# Designing a nanobody against a ParB-like protein

The target is a ParB-like protein from Bradyrhizobium diazoefficiens, with the sequence: MAQIGTFTRAEDGSYTGTIKTLLLNIKVRFLPTEPSDNEKAPDLRVMAGNVEIGAAWQRTSKENTVYHSVKLDDPSFPAPIYANLVAVDDGYALVWSR

The starting binder is a nanobody, numbered sequentially rather than by an antibody scheme: QVQLQESGGGLVQSGGSLRLSCAASRNVIKMLTVGWYRQAPGNQRELVASIDSLLNTDYVDSVKGRFTISRDIAENTVYLQMNSLNPEDTAVYYCKGRVYYGGRFHDYWGKGTQVTVSS

This is the structural model for those sequences.
């Protein structure tokens, strides 16, 4: 697994940070969505400026910790990028999974 | 619209325990920051304990070590376990949920549940 981003969480539940890969160096925001009883609906939208590039779903680990499963999908990507947004000592990390 | 409902209040002797429940829809409770507030007659409503969507908790000093806030997503409920109650804990307890979306905060309040602690 590789860390591809660093984020901070605001009181409103949004996350702000950067995604850095070999080809990406972008400012990104995770924004809460309208609450829904549909368990498949995303909990966060992923924005680069005004462009929606993905979505995230809140999960609870076996160790009873909360994280987000993230799918990044934009026409410029050759394939969707899957990652987890997880708490670390000084904020949040976006961790890519092969 | 999200609605919150408290239950579990009642009359209890000093030193006793109660567990309050705040129930909401299944998918909504996980997105909320939930706070328990209380209001005694003649006083302002005050925050007692909170739990955010990531399970971080906070407590006012007067209840630390006695009250525990927790969340159960499967039951769509936030709990307040109140131990070692004293008469100064007597109040109407309210559950409040907060979420940010659509560019603004959205707040949801329950109707309250009475807790009375006899000496």
């Amino acid at each position: 697994m590789a860390q591809i981003g660093t984020f901070t969480r605001a009181e409103d539940g949004s996350y702000t940070g950067t995604i850095k890969t070999l080809l990406l160096n972008i400012k990104v925001r995770f924004l809460p969505t309208e609450p829904s009883d549909n368990e498949k609906a995303p909990d966060l939208r992923v924005m680069a400026g005004n462009v929606e590039i993905g979505a995230a779903w809140q999960r609870t680990s076996k160790e009873n910790t909360v994280y987000h499963s993230v799918k990044l999908d934009d026409p410029s990507f050759p394939a969707p990028i899957y990652a987890n947004l997880v708490a670390v000592d000084d904020g949040y990390a976006l961790v890519w999974s092969r | 619209q999200v609605q919150l409902q408290e239950s579990g209040g009642g009359l209890v002797q000093s030193g006793g325990s109660l567990r309050l429940s705040c129930a909401a829809s299944r998918n909504v409770i996980k997105m909320l920051t939930v706070g328990w507030y209380r209001q005694a007659p003649g006083n302002q409503r005050e925050l007692v304990a909170s739990i955010d969507s990531l399970l971080n908790t906070d407590y006012v000093d007067s209840v630390k070590g006695r009250f525990t806030i927790s969340r159960d997503i499967a039951e769509n409920t936030v709990y307040l376990q109140m131990n070692s109650l004293n008469p100064e804990d007597t109040a109407v307890y309210y559950c409040k949920g907060r979420v940010y979306y659509g560019g603004r905060f959205h707040d949801y309040w329950g109707k309250g549940t009475q807790v009375t602690v006899s000496s």

The site combines target strands bearing Arg9, Asp43, Gln58 and Val66 with acidic loops around Asp12 and Pro35. The nanobody's CDR1 loop meets Pro35 and Asp43, CDR2 meets Arg9 and Val66, and CDR3 lies against Asp12 and Thr33 through Pro35.

All structures and effects described here are computed predictions, judged at the interface, rather than measurements. Each variant mutates the working design, the best nanobody so far, and is compared with it.

## Contacts of the three loops

Tyr100Thr, in CDR3, has a positive predicted effect and enters the working design. Both the aromatic ring and the smaller threonine pack against target Asp12, so the contacts do not explain the gain.

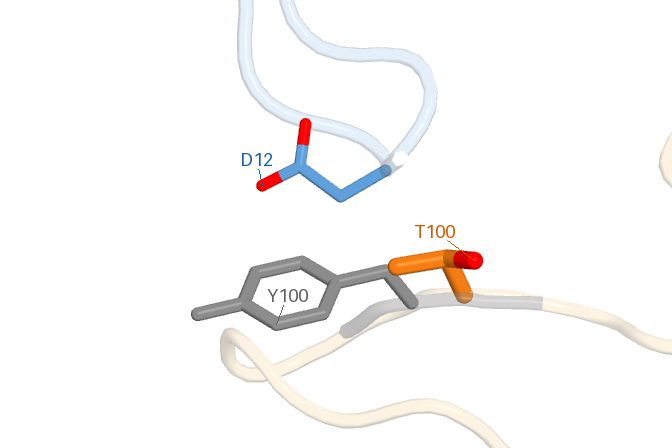
Tyr100Thr beside target Asp12, with the old side chain gray, the new one orange and the target blue. In every panel, a dashed line is a polar contact in that particular model; the text goes by what most predictions agree on, which may be fewer bonds.

Met31Tyr in CDR1 with Leu54Gly in CDR2 is expected to be a much weaker binder. Met31 rests on target Pro35 and Leu54 on target Arg9, Val66 and Tyr92, but the variant cannot be placed reliably. Either the bulky ring or the loss of leucine's nonpolar surface could be responsible.

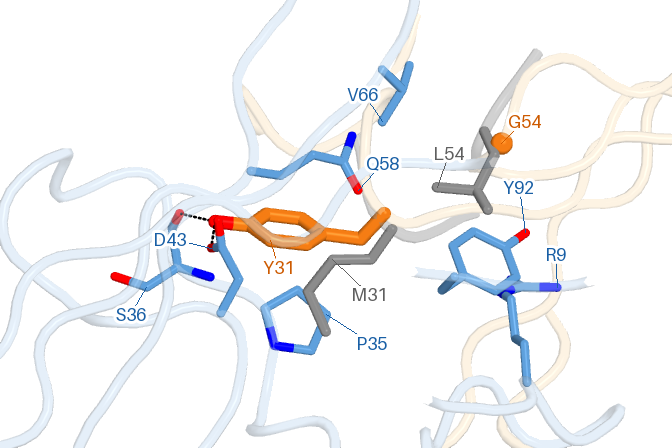
Met31Tyr and Leu54Gly, with target Arg9, Pro35, Asp43 and Val66.

Leu54Phe with Phe105Val is inferior by the score. Phe54 keeps target Arg9 and Val66 but exchanges Tyr92 for Tyr15. In CDR3, Phe105 only grazes target Glu11 and Asp12, and valine makes no lasting contact. The ring may fit poorly at 54, although the two effects cannot be separated.

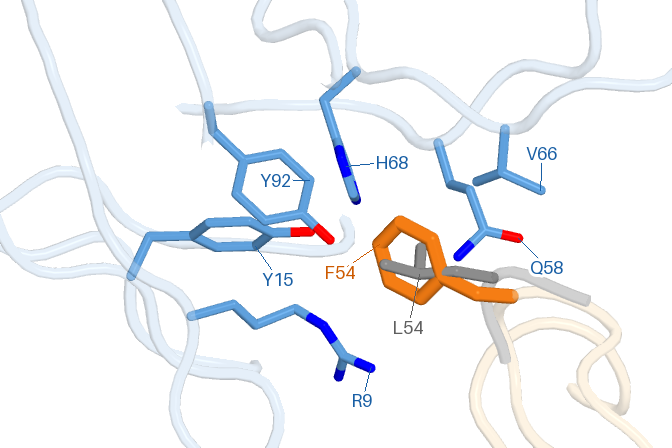
Leu54Phe near target Arg9, Tyr15, Val66 and Tyr92.

Met31Arg with Leu54Val is expected to bind much more strongly, and both mutations are kept. Where methionine simply packed on target Pro35, arginine forms a salt bridge with target Asp43 and hydrogen-bonds to Thr33, including its backbone. Its long side chain ends in a charged group with several hydrogen-bond donors, well suited to these partners.

Val54 retains target Arg9 and Val66 without reaching Tyr92. Elsewhere, binder Lys30 gains packing on target Gln58, and binder Asp52 recovers its starting salt bridge with target Arg9. The arginine network is the likeliest source of the gain, but neither mutation is tested alone.

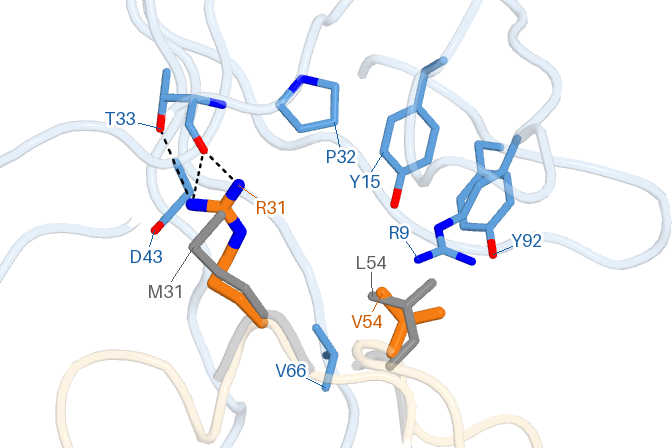
Met31Arg and Leu54Val, with target Arg9, Thr33, Asp43 and Val66.

## CDR2 on the strands, CDR3 on the loop

The predicted effect of Asp52Tyr with Leu55Gly, both in CDR2, is negative. Tyrosine gives up the salt bridge to target Arg9 and finds no stable partner. Glycine hardly reaches target Val66, on which leucine packed, and binder Val54 loses Val66 too. New contact between binder Tyr101 and target Pro32 apparently does not compensate.

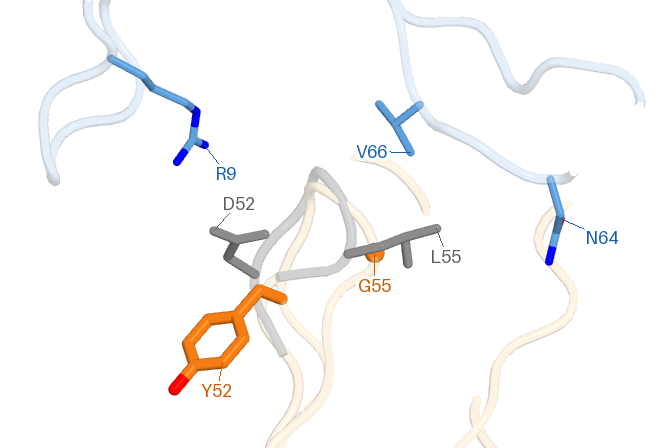
Asp52Tyr and Leu55Gly near target Arg9, Asn64 and Val66.

Tyr101Asp with Gly102Val, in CDR3, is far inferior by the score. Tyrosine lies along target Thr33, Glu34 and Pro35, whereas aspartate meets only Glu34, bringing two negative charges together. Position 102 merely brushes target Pro32 before and after, so lost packing and repulsion at 101 are the more plausible causes.

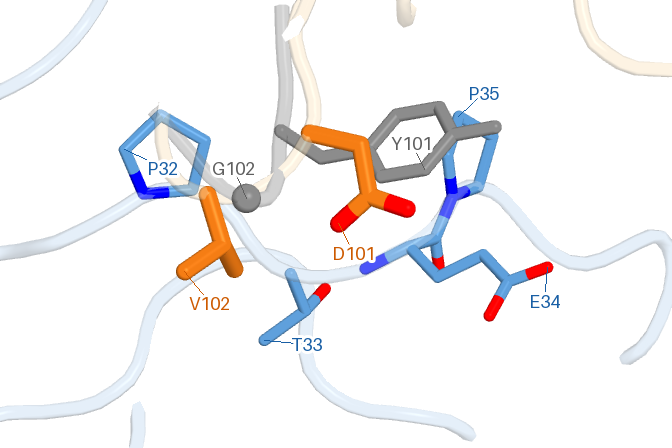
Tyr101Asp and Gly102Val beside target Pro32 through Pro35.

Leu55Gly alone is expected to be a weaker binder. Packing on target Val66 disappears, as does that of binder Lys30 on target Gln58. Leucine probably helps by covering the nonpolar valine. Because this mutation is costly by itself, the earlier pair does not establish a penalty for Asp52Tyr.

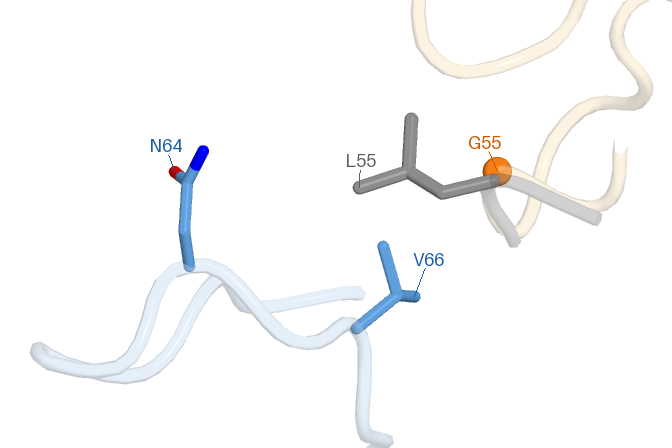
Leu55Gly beside target Asn64 and Val66.

## Polar and nonpolar contacts across the site

Arg31Gln with Ser53Lys has a strongly negative predicted effect. The variant has no dependable binding position, so its contacts cannot be read. Neutral glutamine cannot reproduce arginine's salt bridge to target Asp43. In CDR2, lysine replaces a serine that hydrogen-bonds to target Arg9, and it might repel that arginine.

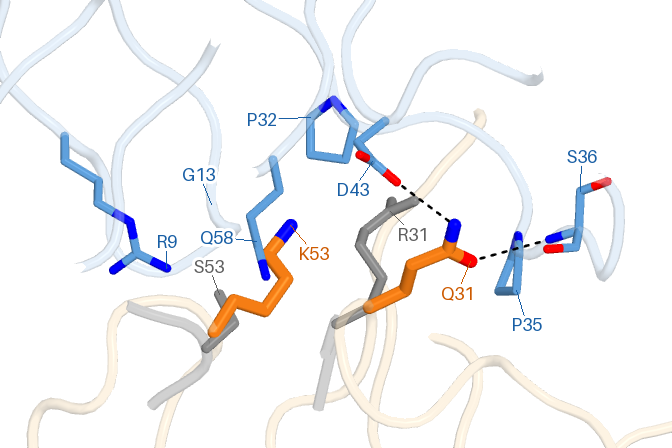
Arg31Gln and Ser53Lys, with target Arg9, Asp43 and Gln58.

Val28Phe in CDR1 with Val54Ile leaves the score about level, and the working design stands. The larger side chains keep the same target partners, Pro35 for position 28 and Arg9 and Val66 for position 54, while binder Lys30 loses packing on target Gln58. The added bulk seems tolerated but brings no evident benefit.

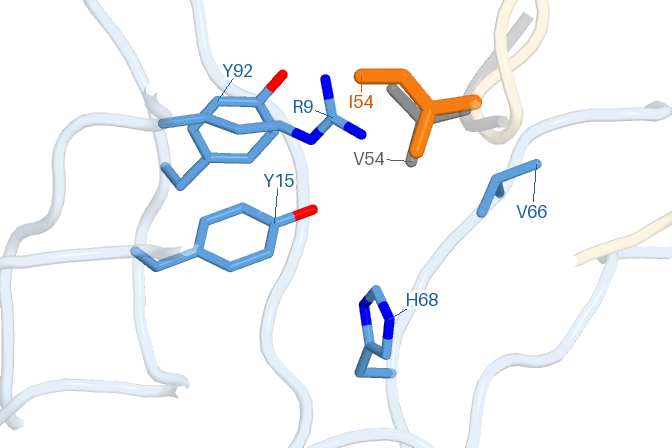
Val54Ile near target Arg9, Tyr15 and Val66.

Phe105Leu is predicted to be roughly neutral and is not adopted. Leucine lacks the ring's contact with target Asp12, while binder Tyr101 picks up target Pro32. Position 105 appears peripheral.

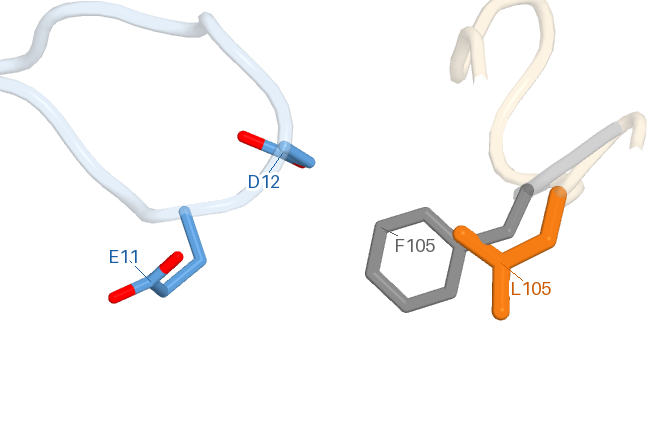
Phe105Leu beside target Glu11 and Asp12.

With Ser53Phe and Thr100Asn, expected binding is essentially unchanged, so neither is kept. Phe53 replaces hydrogen bonds to target Arg9 and Gln58 with packing on both, and Asn100 still touches target Asp12. CDR2 also loses the salt bridge from its Asp52 and some packing from its Val54 and Leu55.

Meanwhile, binder Asn27 gains contacts with target Ser36 and Glu39, and binder Lys30 nears the like-charged target Arg59. Gains and losses may cancel, suggesting that the polar bonds to Arg9 are replaceable.

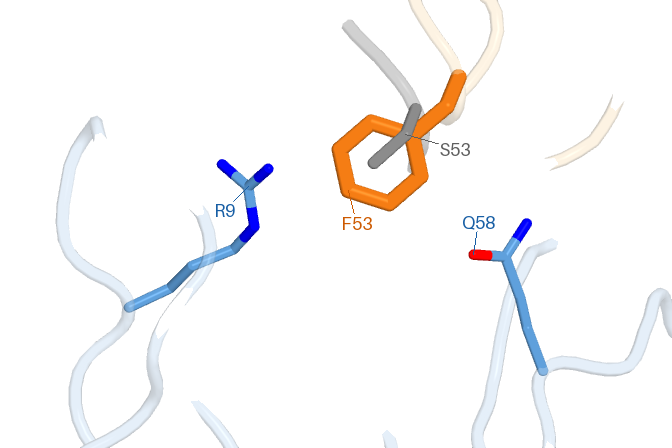
Ser53Phe beside target Arg9 and Gln58.

## CDR1 and CDR3 around target Asp43 and Pro35

Lys30Arg with Thr100Phe is superior by the score and becomes the working design. Arg30 preserves lysine's salt bridge to target Asp43 and backbone hydrogen bond to Gln58, though not its packing on Gln58. Phe100 keeps target Asp12 and adds Pro32, whose nonpolar ring suits an aromatic partner. That contact may explain the gain, but Arg30 could also contribute.

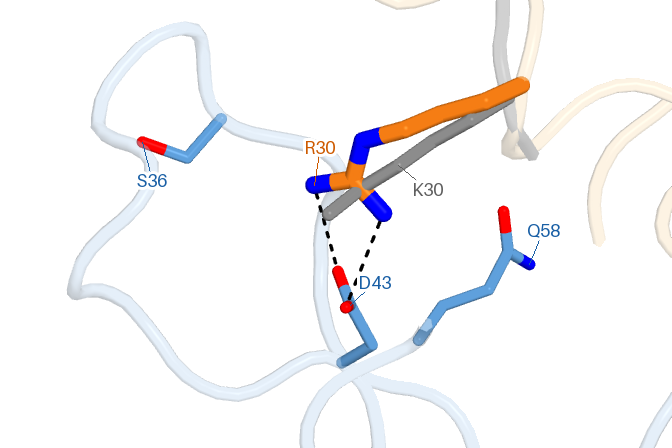
Lys30Arg near target Ser36, Asp43 and Gln58.

Arg30Lys with Arg31Leu is expected to be a far weaker binder. No reliable complex is predicted. Earlier working designs accommodated Lys30, which points toward position 31: leucine's side chain can supply neither the salt bridge to target Asp43 nor the hydrogen bonds to Thr33.

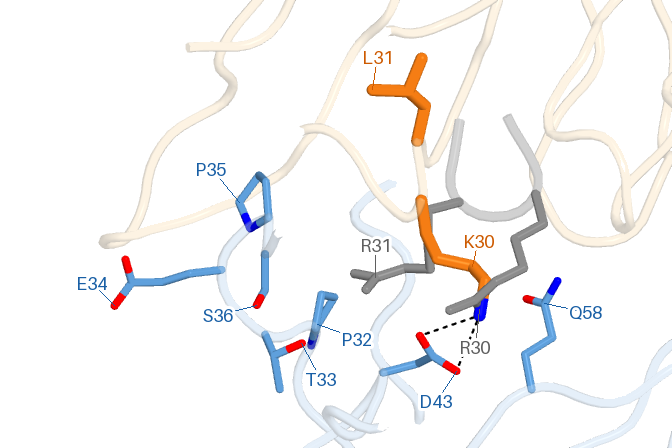
Arg30Lys and Arg31Leu, with target Thr33, Pro35, Asp43 and Gln58.

For Arg30Lys with Arg31Phe, the predicted effect is strongly negative. Lys30 still pairs with target Asp43, but Phe31 has no persistent contact in place of arginine's network. The nanobody shifts, losing contacts with target Pro35 and Asp37 and bringing its framework residues Arg71 and Ile73 against target Asn64 and Val66. This suggests that Arg31 helps set the binding orientation.

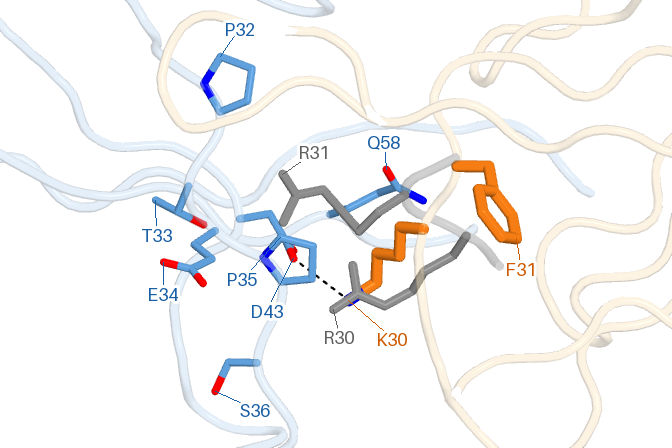
Arg30Lys and Arg31Phe, with target Thr33, Pro35, Asp43 and Gln58.

Phe100Tyr with Tyr101Gln proves greatly inferior by the score. Tyr100 keeps target Asp12 but loses Pro32, and Gln101 holds only Pro35 of the three target residues that tyrosine covered. CDR1 also rearranges, with its Arg26 switching from target Asp37 to Glu39 and its Arg31 leaving Pro35. Both variants lacking Tyr101 fare much worse, consistent with a role for its broad ring, although each carries a second mutation.

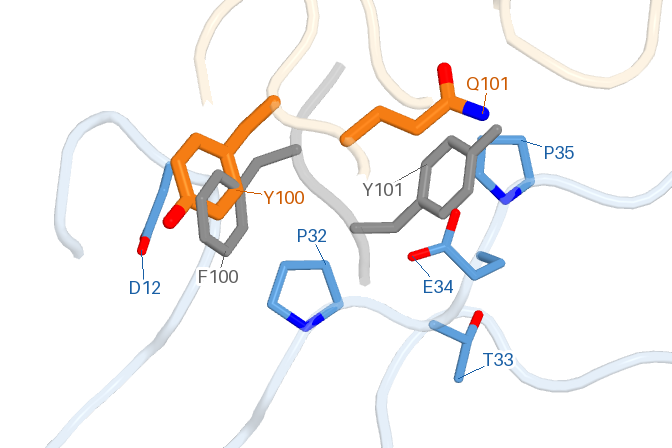
Phe100Tyr and Tyr101Gln, with target Asp12 and Pro32 through Pro35.

Arg31Lys with Phe100Arg is expected to bind more weakly. Lys31 still hydrogen-bonds to target Thr33 and contacts Pro35 and Asp43, but the salt bridge is gone. Arg100 gains a salt bridge to target Asp12 while giving up Pro32, and binder Arg30 adds packing on target Gln58. The new charge pair apparently does not repay the losses.

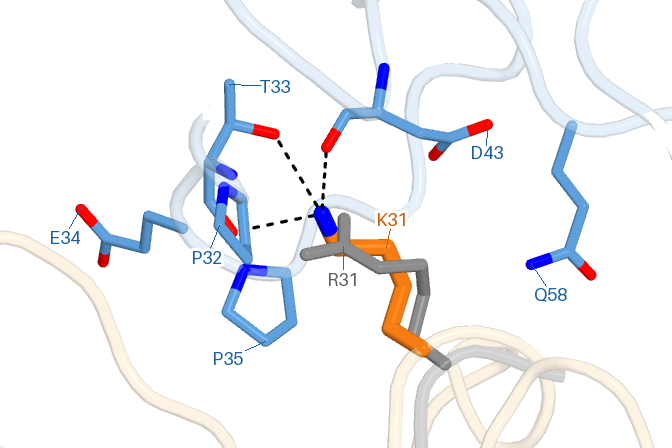
Arg31Lys near target Thr33, Pro35 and Asp43.

## What the target asks of a binder

The best design carries Lys30Arg, Met31Arg, Leu54Val and Tyr100Phe relative to the start. It has a confidently modelled interface and is expected to be a much stronger binder.

Its sequence is: QVQLQESGGGLVQSGGSLRLSCAASRNVIRRLTVGWYRQAPGNQRELVASIDSVLNTDYVDSVKGRFTISRDIAENTVYLQMNSLNPEDTAVYYCKGRVFYGGRFHDYWGKGTQVTVSS

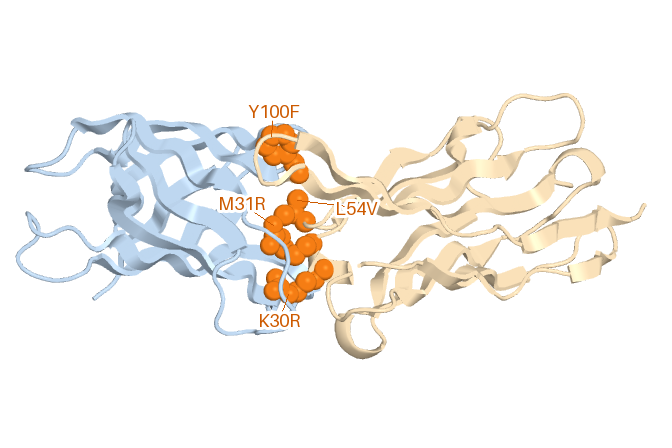
The final complex, with the target pale blue, the binder pale orange and side chains that differ from the start as orange spheres.

The predictions favor a positively charged CDR1, with Arg30 and Arg31 both pairing with target Asp43 and Arg31 also hydrogen-bonding to target Thr33. Lysine is workable at 30. At 31, variants with glutamine, leucine, phenylalanine or tyrosine fare very poorly and the one with lysine less so, though all include another mutation.

In CDR3, they favor aromatic packing on the target's proline-containing loop, with Phe100 on Pro32 and Tyr101 along Thr33 through Pro35. In CDR2, they favor aliphatic cover for target Val66, from valine or isoleucine at 54 and leucine at 55. Binder positions 28, 53 and 105 appear more permissive.

The changes they disfavor are glycine at 55 and, on the evidence of paired mutations, glycine or a ring at 54, loss of the ring at 101, and like charges placed beside target Glu34 or Arg9.